Biochemist: The target is a Hyphomicrobiales protein containing a putative pyridoxamine 5'-phosphate oxidase domain.

Its sequence is: MADALFFGGVLDRNLADFIESPVMQIVGTSGPSRQPEVARAAGAWSENSNSLHLVVSAWQWPQTITNLRDNGRIAVTFARPSDYVSYQIKGVATLRAASGAERERSSRYVAAMISVLMKLGVMPEMASPWFTNKDPVLVAVEVASVFVQTPGARAGTRL

The starting minibinder is: MKEILKFVKERLEEKDNDYAKKLAKKVDEFLREFEKYKGSDELKRLFKLYKLNLIADMSTFQNYDGVDLNEENRKLSSEIIEILKKV

This is the structural model for those sequences.
């Protein structure tokens, strides 16, 4: 019933469930001279059918935070590590400090992601440096578009 | 594993743009880790993680407006991803 109120937006319930599952979360930004930066988020969820929230470590990804403060342009790719099913979300970001609850949610994502990778044969010691939430920033994305990014014929298809 | 990464690095270095330079640098960093763990079962596990990260990174810039990504880069990204999926 509640989910029916969001079918008109770009983030339907199926996509929101995928985003909120333990998938890789890759953040693309650009600087003033269009220099690309690639970072990782440490937790993501849909606030509503047009809004995405991410946690990004300013300690690990300071240039990404700088870029977002400069121009707000963001592309976030969500990729399932078992089969490479992927979606990319583009939008405009605003930033604030992550709340205590949001930091806790981020920590649960990190634990779940390490567990998924362990089941895929990646030991926790090798995976844990890739997922940090030190100095967490809440990145609030107003979603403009969603693309299929699963490698193959449909890659780049706008939804 | 090492030969595939060298091929990917060379294909990325053929491009004269910031996107390809960033990705080639990431491949180069993994090649240095490869030498560190040469001859170990640990390297096999690291390759799987690195493959996933490389695929995800290359997929991120296919449609990113704020990155200088063009049709040739998208074709290259798709080609490399398909090669990596088969390993």
């Amino acid at each position: 019933m509640a989910d029916a109120l969001f079918f008109g937006g770009v983030l339907d319930r199926n996509l929101a469930d995928f985003i909120e599952s333990p998938v890789m979360q890759i953040v693309g930004t650009s600087g003033p001279s269009r220099q690309p930066e690639v970072a990782r988020a440490a937790g993501a969820w849909s606030e509503n059918s047009n809004s995405l929230h991410l946690v990004v470590s300013a300690w690990q990804w300071p240039q990404t935070i700088t870029n977002l403060r400069d121009n707000g342009r963001i592309a976030v790719t969500f990729a399932r590590p078992s089969d490479y099913v992927s979606y990319q979300i583009k939008g405009v970001a605003t930033l604030r400090a992550a709340s205590g609850a949001e930091r806790e949610r981020s920590s649960r994502y990190v634990a779940a992601m390490i567990s998924v990778l362990m089941k895929l044969g990646v030991m926790p010691e090798m995976a844990s440096p890739w997922f940090t939430n030190k100095d967490p920033v809440l990145v609030a994305v107003e979603v403009a578009s969603v693309f299929v990014q699963t490698p193959g014929a449909r890659a780049g298809t706008r939804l | 594993m090492k030969e595939i990464l060298k091929f990917v690095k060379e294909r990325l270095e053929e491009k004269d743009n910031d996107y390809a330079k960033k990705l080639a640098k990431k491949v180069d960093e993994f090649l240095r880790e490869f030498e560190k763990y040469k001859g170990s079962d640990e390297l096999k596990r690291l390759f799987k993680l690195y493959k996933l990260n490389l695929i995800a990174d290359m997929s991120t810039f296919q449609n990113y407006d704020g990155v200088d990504l063009n049709e040739e880069n998208r074709k290259l990204s798709s080609e490399i991803i398909e090669i990596l999926k088969k390993v």

Structural biologist: All structures and binding outcomes here are computed predictions, not measurements.

Biochemist: With the starting binder as our reference, what would you anticipate from F61A?

Structural biologist: A predicted decline. F61, in the binder's third helix, rests against target G28, P36 and V38. The mutant cannot be placed reliably, perhaps because alanine is too small to cover that patch.

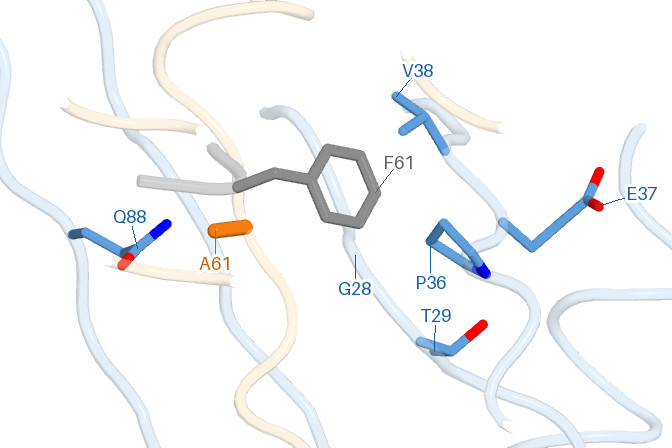
F61A near target G28, P36 and V38, with the old side chain gray, the new one orange and target residues blue. These views use one predicted model apiece and draw its polar contacts as dashes; a bond that most other predictions lack is treated as absent in the text.

Biochemist: Does N53D+Q62R give better affinity than the reference?

Structural biologist: No, predicted affinity is about equal. In helix 3, D53 trades a hydrogen bond to target R40 for a salt bridge, but loses target W130. Loop residue 62, previously just grazing target Q149 and A155, now hydrogen-bonds to Q149 and leans on A155, while binder N63 loses its bond to Q149. These exchanges may cancel out.

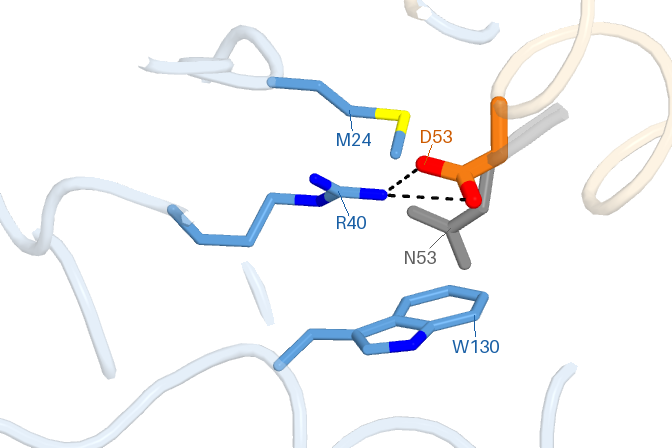
N53D beside target M24, R40 and W130.

Biochemist: Is binding lower or higher after L46P+F61M?

Structural biologist: Neither; modelled binding is essentially unchanged, so the reference stays. Proline keeps leucine's contact with target M126 in helix 3. M61 makes none of phenylalanine's contacts consistently, so the contacts don't explain why this is tolerated.

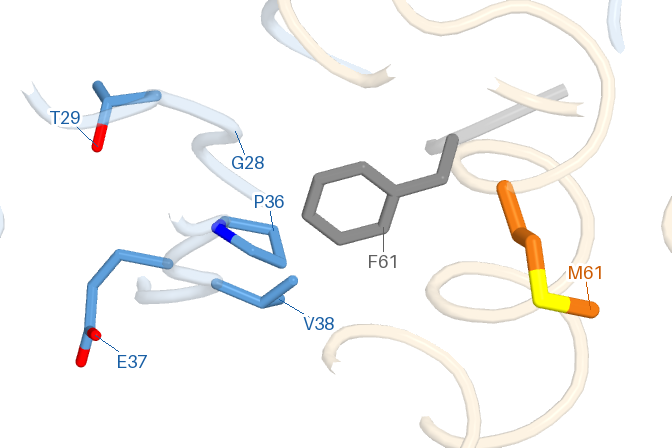
F61M beside target G28, P36 and V38.

Biochemist: What would you expect from S59Q?

Structural biologist: A large predicted improvement, making this the new reference. This helix 3 position keeps its backbone hydrogen bond to target Q149 and adds a bond to target S86, probably thanks to glutamine's longer reach. Binder N63 also gains a hydrogen bond to target Q88.

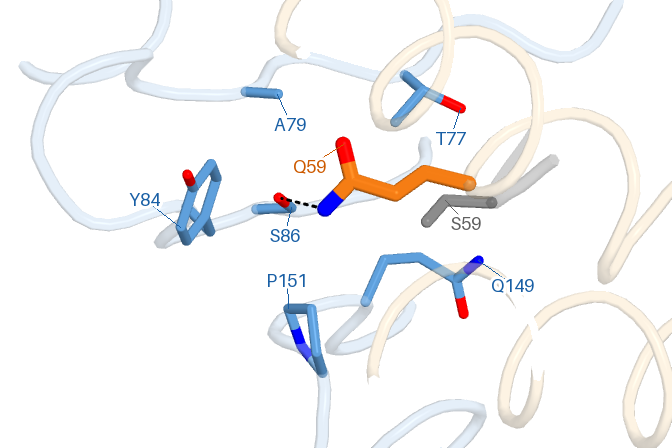
S59Q with target Y84, S86 and Q149.

Biochemist: Does N53E improve affinity?

Structural biologist: No, computed affinity is poorer. Glutamate still touches target W130, but loses the hydrogen bond to target R40 without forming a salt bridge. Despite its complementary charge, it may be too long to meet that arginine well.

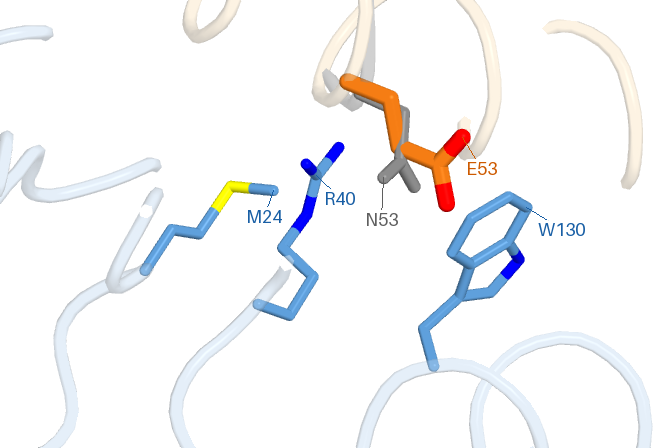
N53E with target R40 and W130.

Biochemist: Where does binding go with A56M+D65N?

Structural biologist: Far lower, in the prediction. In helix 3, methionine extends alanine's contact with target I26 to A79 and Y84. However, loop residue 65 gives up salt bridges to target R34 and R73, and binder N63 loses target Q88. Removing the charge may be costly, but neither substitution is tested alone.

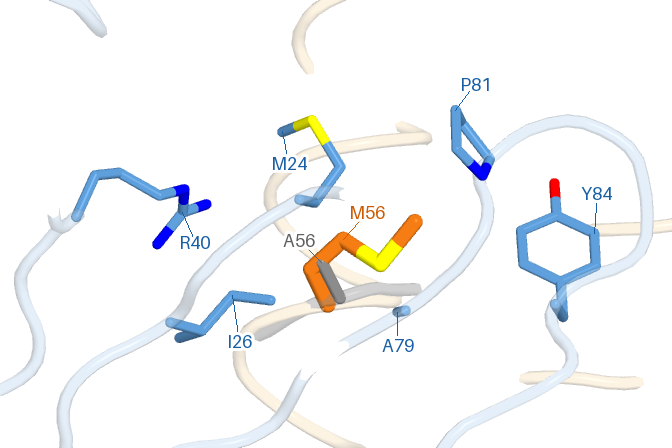
A56M among target I26, A79 and Y84.

Biochemist: What do you anticipate for A56M+K85F?

Structural biologist: A decline in predicted binding. M56 adds target A79 to I26, and F85, in helix 4, adds target P151 to lysine's contact with Y84. Binder N63 again loses its bond to target Q88, so the extra packing may disturb the neighboring loop.

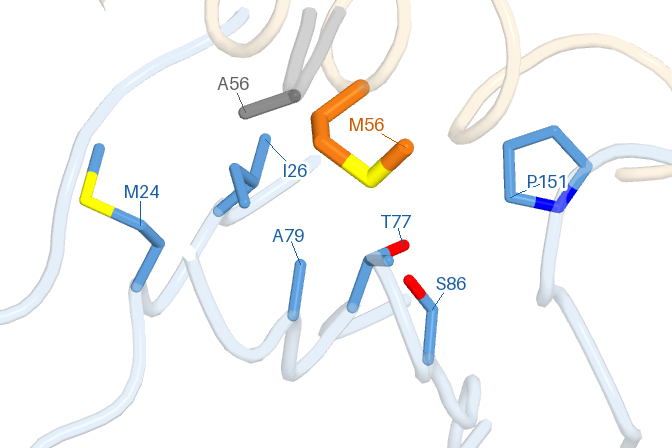
A56M near target I26, T77 and A79.

Biochemist: Does L49A+L52N bind better than the reference?

Structural biologist: No, predicted affinity is far poorer, with no dependable bound arrangement. In helix 3 of the reference, L49 lies against target V122, M126, A127 and W130, and L52 against target P81. Shrinking one and making the other polar probably strips away important hydrophobic packing.

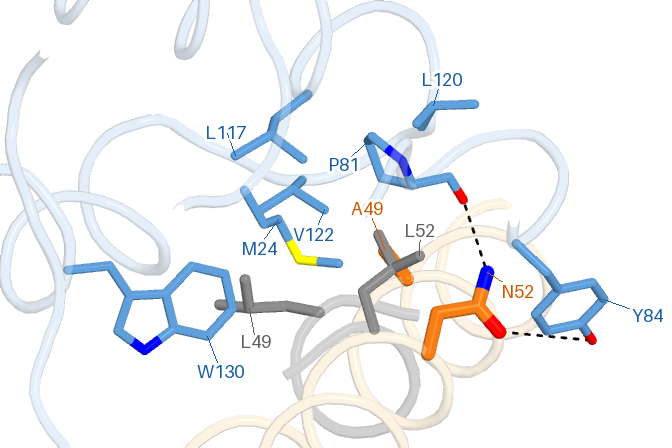
L49A+L52N with target P81, V122 and W130.

Biochemist: Is binding lower or higher with K48W+Q59T?

Structural biologist: Much lower, as modelled, and the binder's placement becomes uncertain. K48, in helix 3, hydrogen-bonds to the backbone of target L120, and Q59 to target S86 and Q149. Tryptophan may crowd its site, or threonine may fall short of S86; the pair doesn't tell us which.

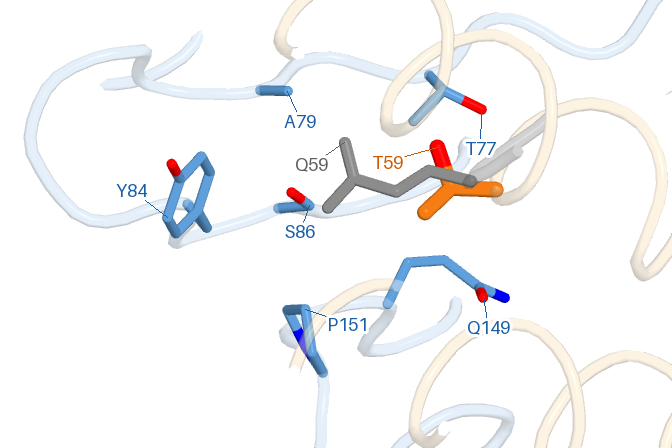
Q59T near target S86 and Q149.

Biochemist: What would R45E+N63P do?

Structural biologist: Weaken predicted binding. Residue 45, in helix 3, moves from target G121 to M123. In the loop, proline cannot reproduce asparagine's hydrogen bond to target Q88 and only brushes target K90, which may contribute.

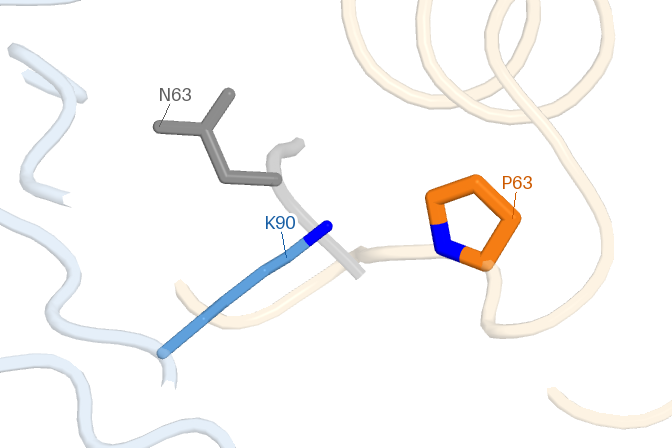
N63P beside target K90, with the old binder overlaid on the new pose.

Biochemist: Does R45P+D57I give better affinity?

Structural biologist: Yes, predicted affinity improves, and both substitutions join the reference. P45 keeps the contact with target G121, early in helix 3 where proline is more easily accommodated. Further along, I57 exchanges a salt bridge to target R40 for packing against V38. Binder N53 also loses its bond to R40, while binder T60 gains target A75. Nonpolar contact may outweigh the lost bonds, though neither substitution can be credited alone.

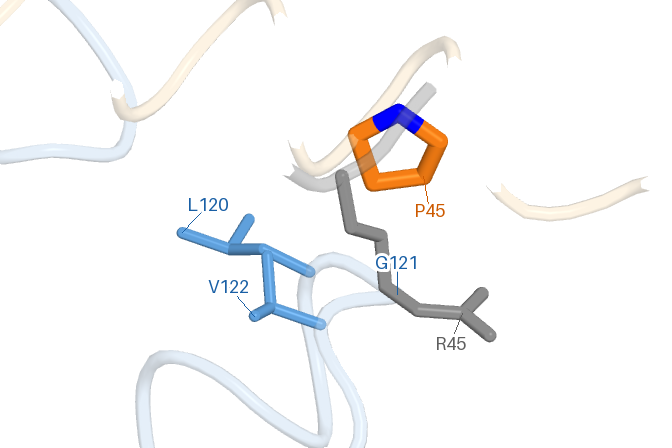
R45P near target L120, G121 and V122, with the old binder overlaid on the new pose.

Biochemist: Does F30R lower or raise binding?

Structural biologist: It sharply lowers predicted binding. This helix 2 position touches target W130 either way, but arginine puts a positive charge close to target R40. Repulsion is a likely cause.

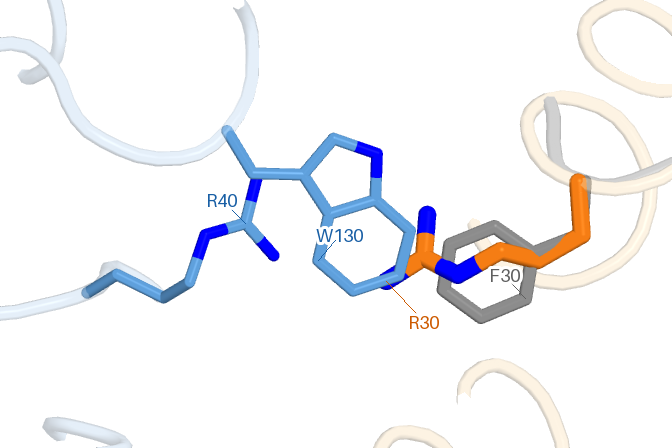
F30R beside target R40 and W130.

Biochemist: What should we expect from L52F?

Structural biologist: A large computed decline. Leucine nestles among target M24, A79, P81 and Y84; phenylalanine keeps only P81 and reaches toward L120. Binder Q59, T60 and Y64 lose contacts too, suggesting that the ring fits poorly and shifts the binder.

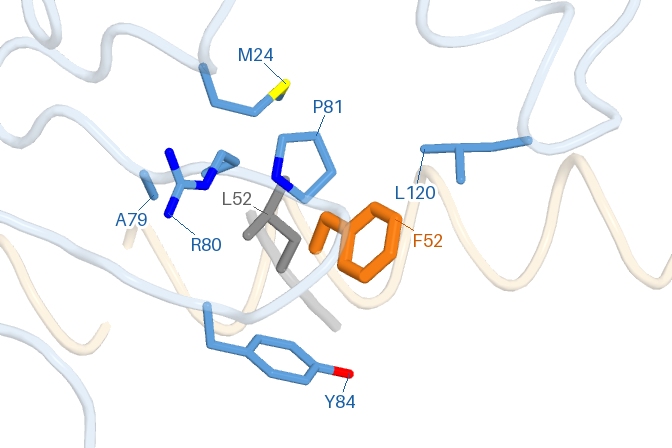
L52F among target M24, P81, Y84 and L120.

Biochemist: Does K48L+Q59S beat the reference on affinity?

Structural biologist: No, its expected affinity is poorer. Residue 48 swaps a backbone hydrogen bond to target Y84 for contact with L120. Serine keeps a backbone bond to target Q149, but loses glutamine's other contacts there and its bond to target Q88. That fits the earlier preference for glutamine, although K48L may contribute.

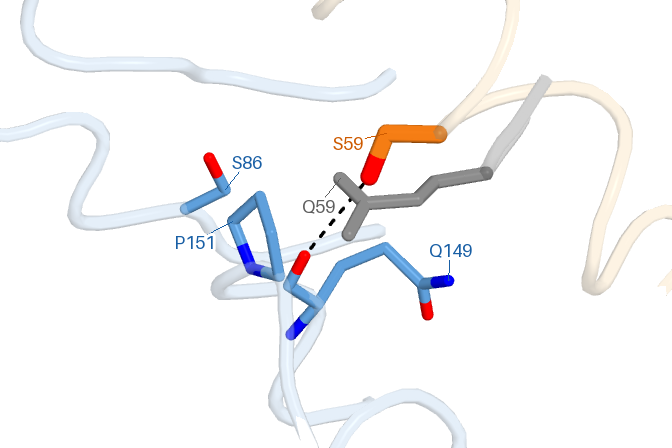
Q59S with target S86, Q149 and P151.

Biochemist: Is binding lower or higher after K26V+A56M?

Structural biologist: Higher, by prediction, and this becomes the reference. V26, in helix 2, makes no lasting target contact but removes a positive charge near target R40. Where alanine touches only target I26, M56 also reaches M24, T77, F78 and A79. The earlier A56M mutants have different partner substitutions and lack R45P+D57I, so charge relief, a better-seated methionine or both could explain the difference.

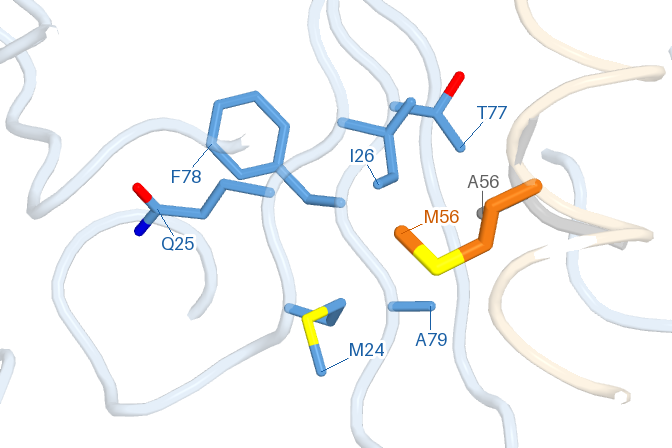
A56M among target M24, I26, T77, F78 and A79.

Biochemist: What would you anticipate from M56Q?

Structural biologist: A steep predicted decline. Of methionine's target contacts, glutamine retains only A79, and binder F30 and E33 lose target W130. The side chains are similar in size, so this patch probably needs a nonpolar partner.

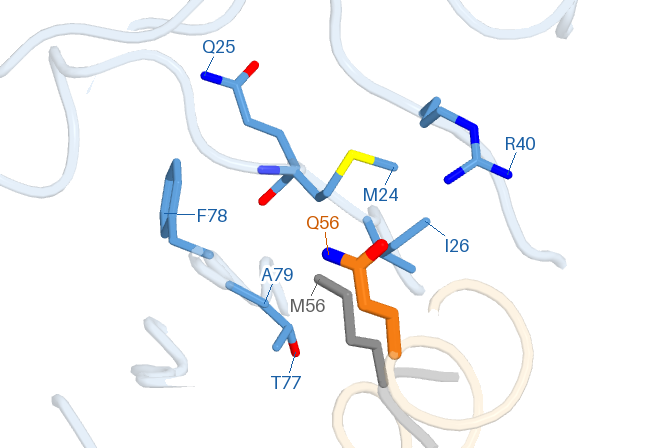
M56Q near target M24, I26 and A79.

Biochemist: Which design is best overall?

Structural biologist: The one carrying K26V+R45P+A56M+D57I+S59Q. It is predicted to bind far better than the start, with a confidently modelled interface.

Its sequence is: MKEILKFVKERLEEKDNDYAKKLAKVVDEFLREFEKYKGSDELKPLFKLYKLNLIMIMQTFQNYDGVDLNEENRKLSSEIIEILKKV

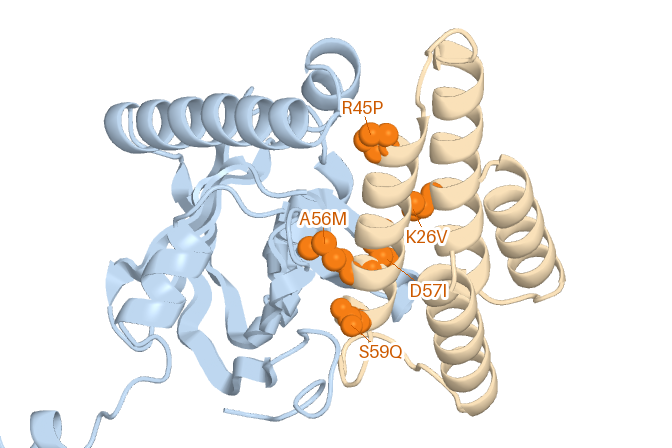
The final complex, with the target pale blue, the binder pale orange and side chains that differ from the start as orange spheres.

Biochemist: So what does this target want from a binder?

Structural biologist: The predictions favor a largely nonpolar face on helix 3: L49 against target W130, L52 against P81 and Y84, M56 on the strands around I26, and I57 and F61 at V38. Beside that face, they prefer glutamine at binder position 59, near target Q88 and Q149. Binder F30 also covers target W130, while binder T60 and Y64, never varied here, meet target A75 and its neighbors.

In the binder, they argue against positive charge near target R40, alanine at 61, glutamate at 53, a bulky ring at 52 and polar glutamine at 56. Paired substitutions also suggest, less firmly, keeping L49 and the loop's polar N63 and acidic D65.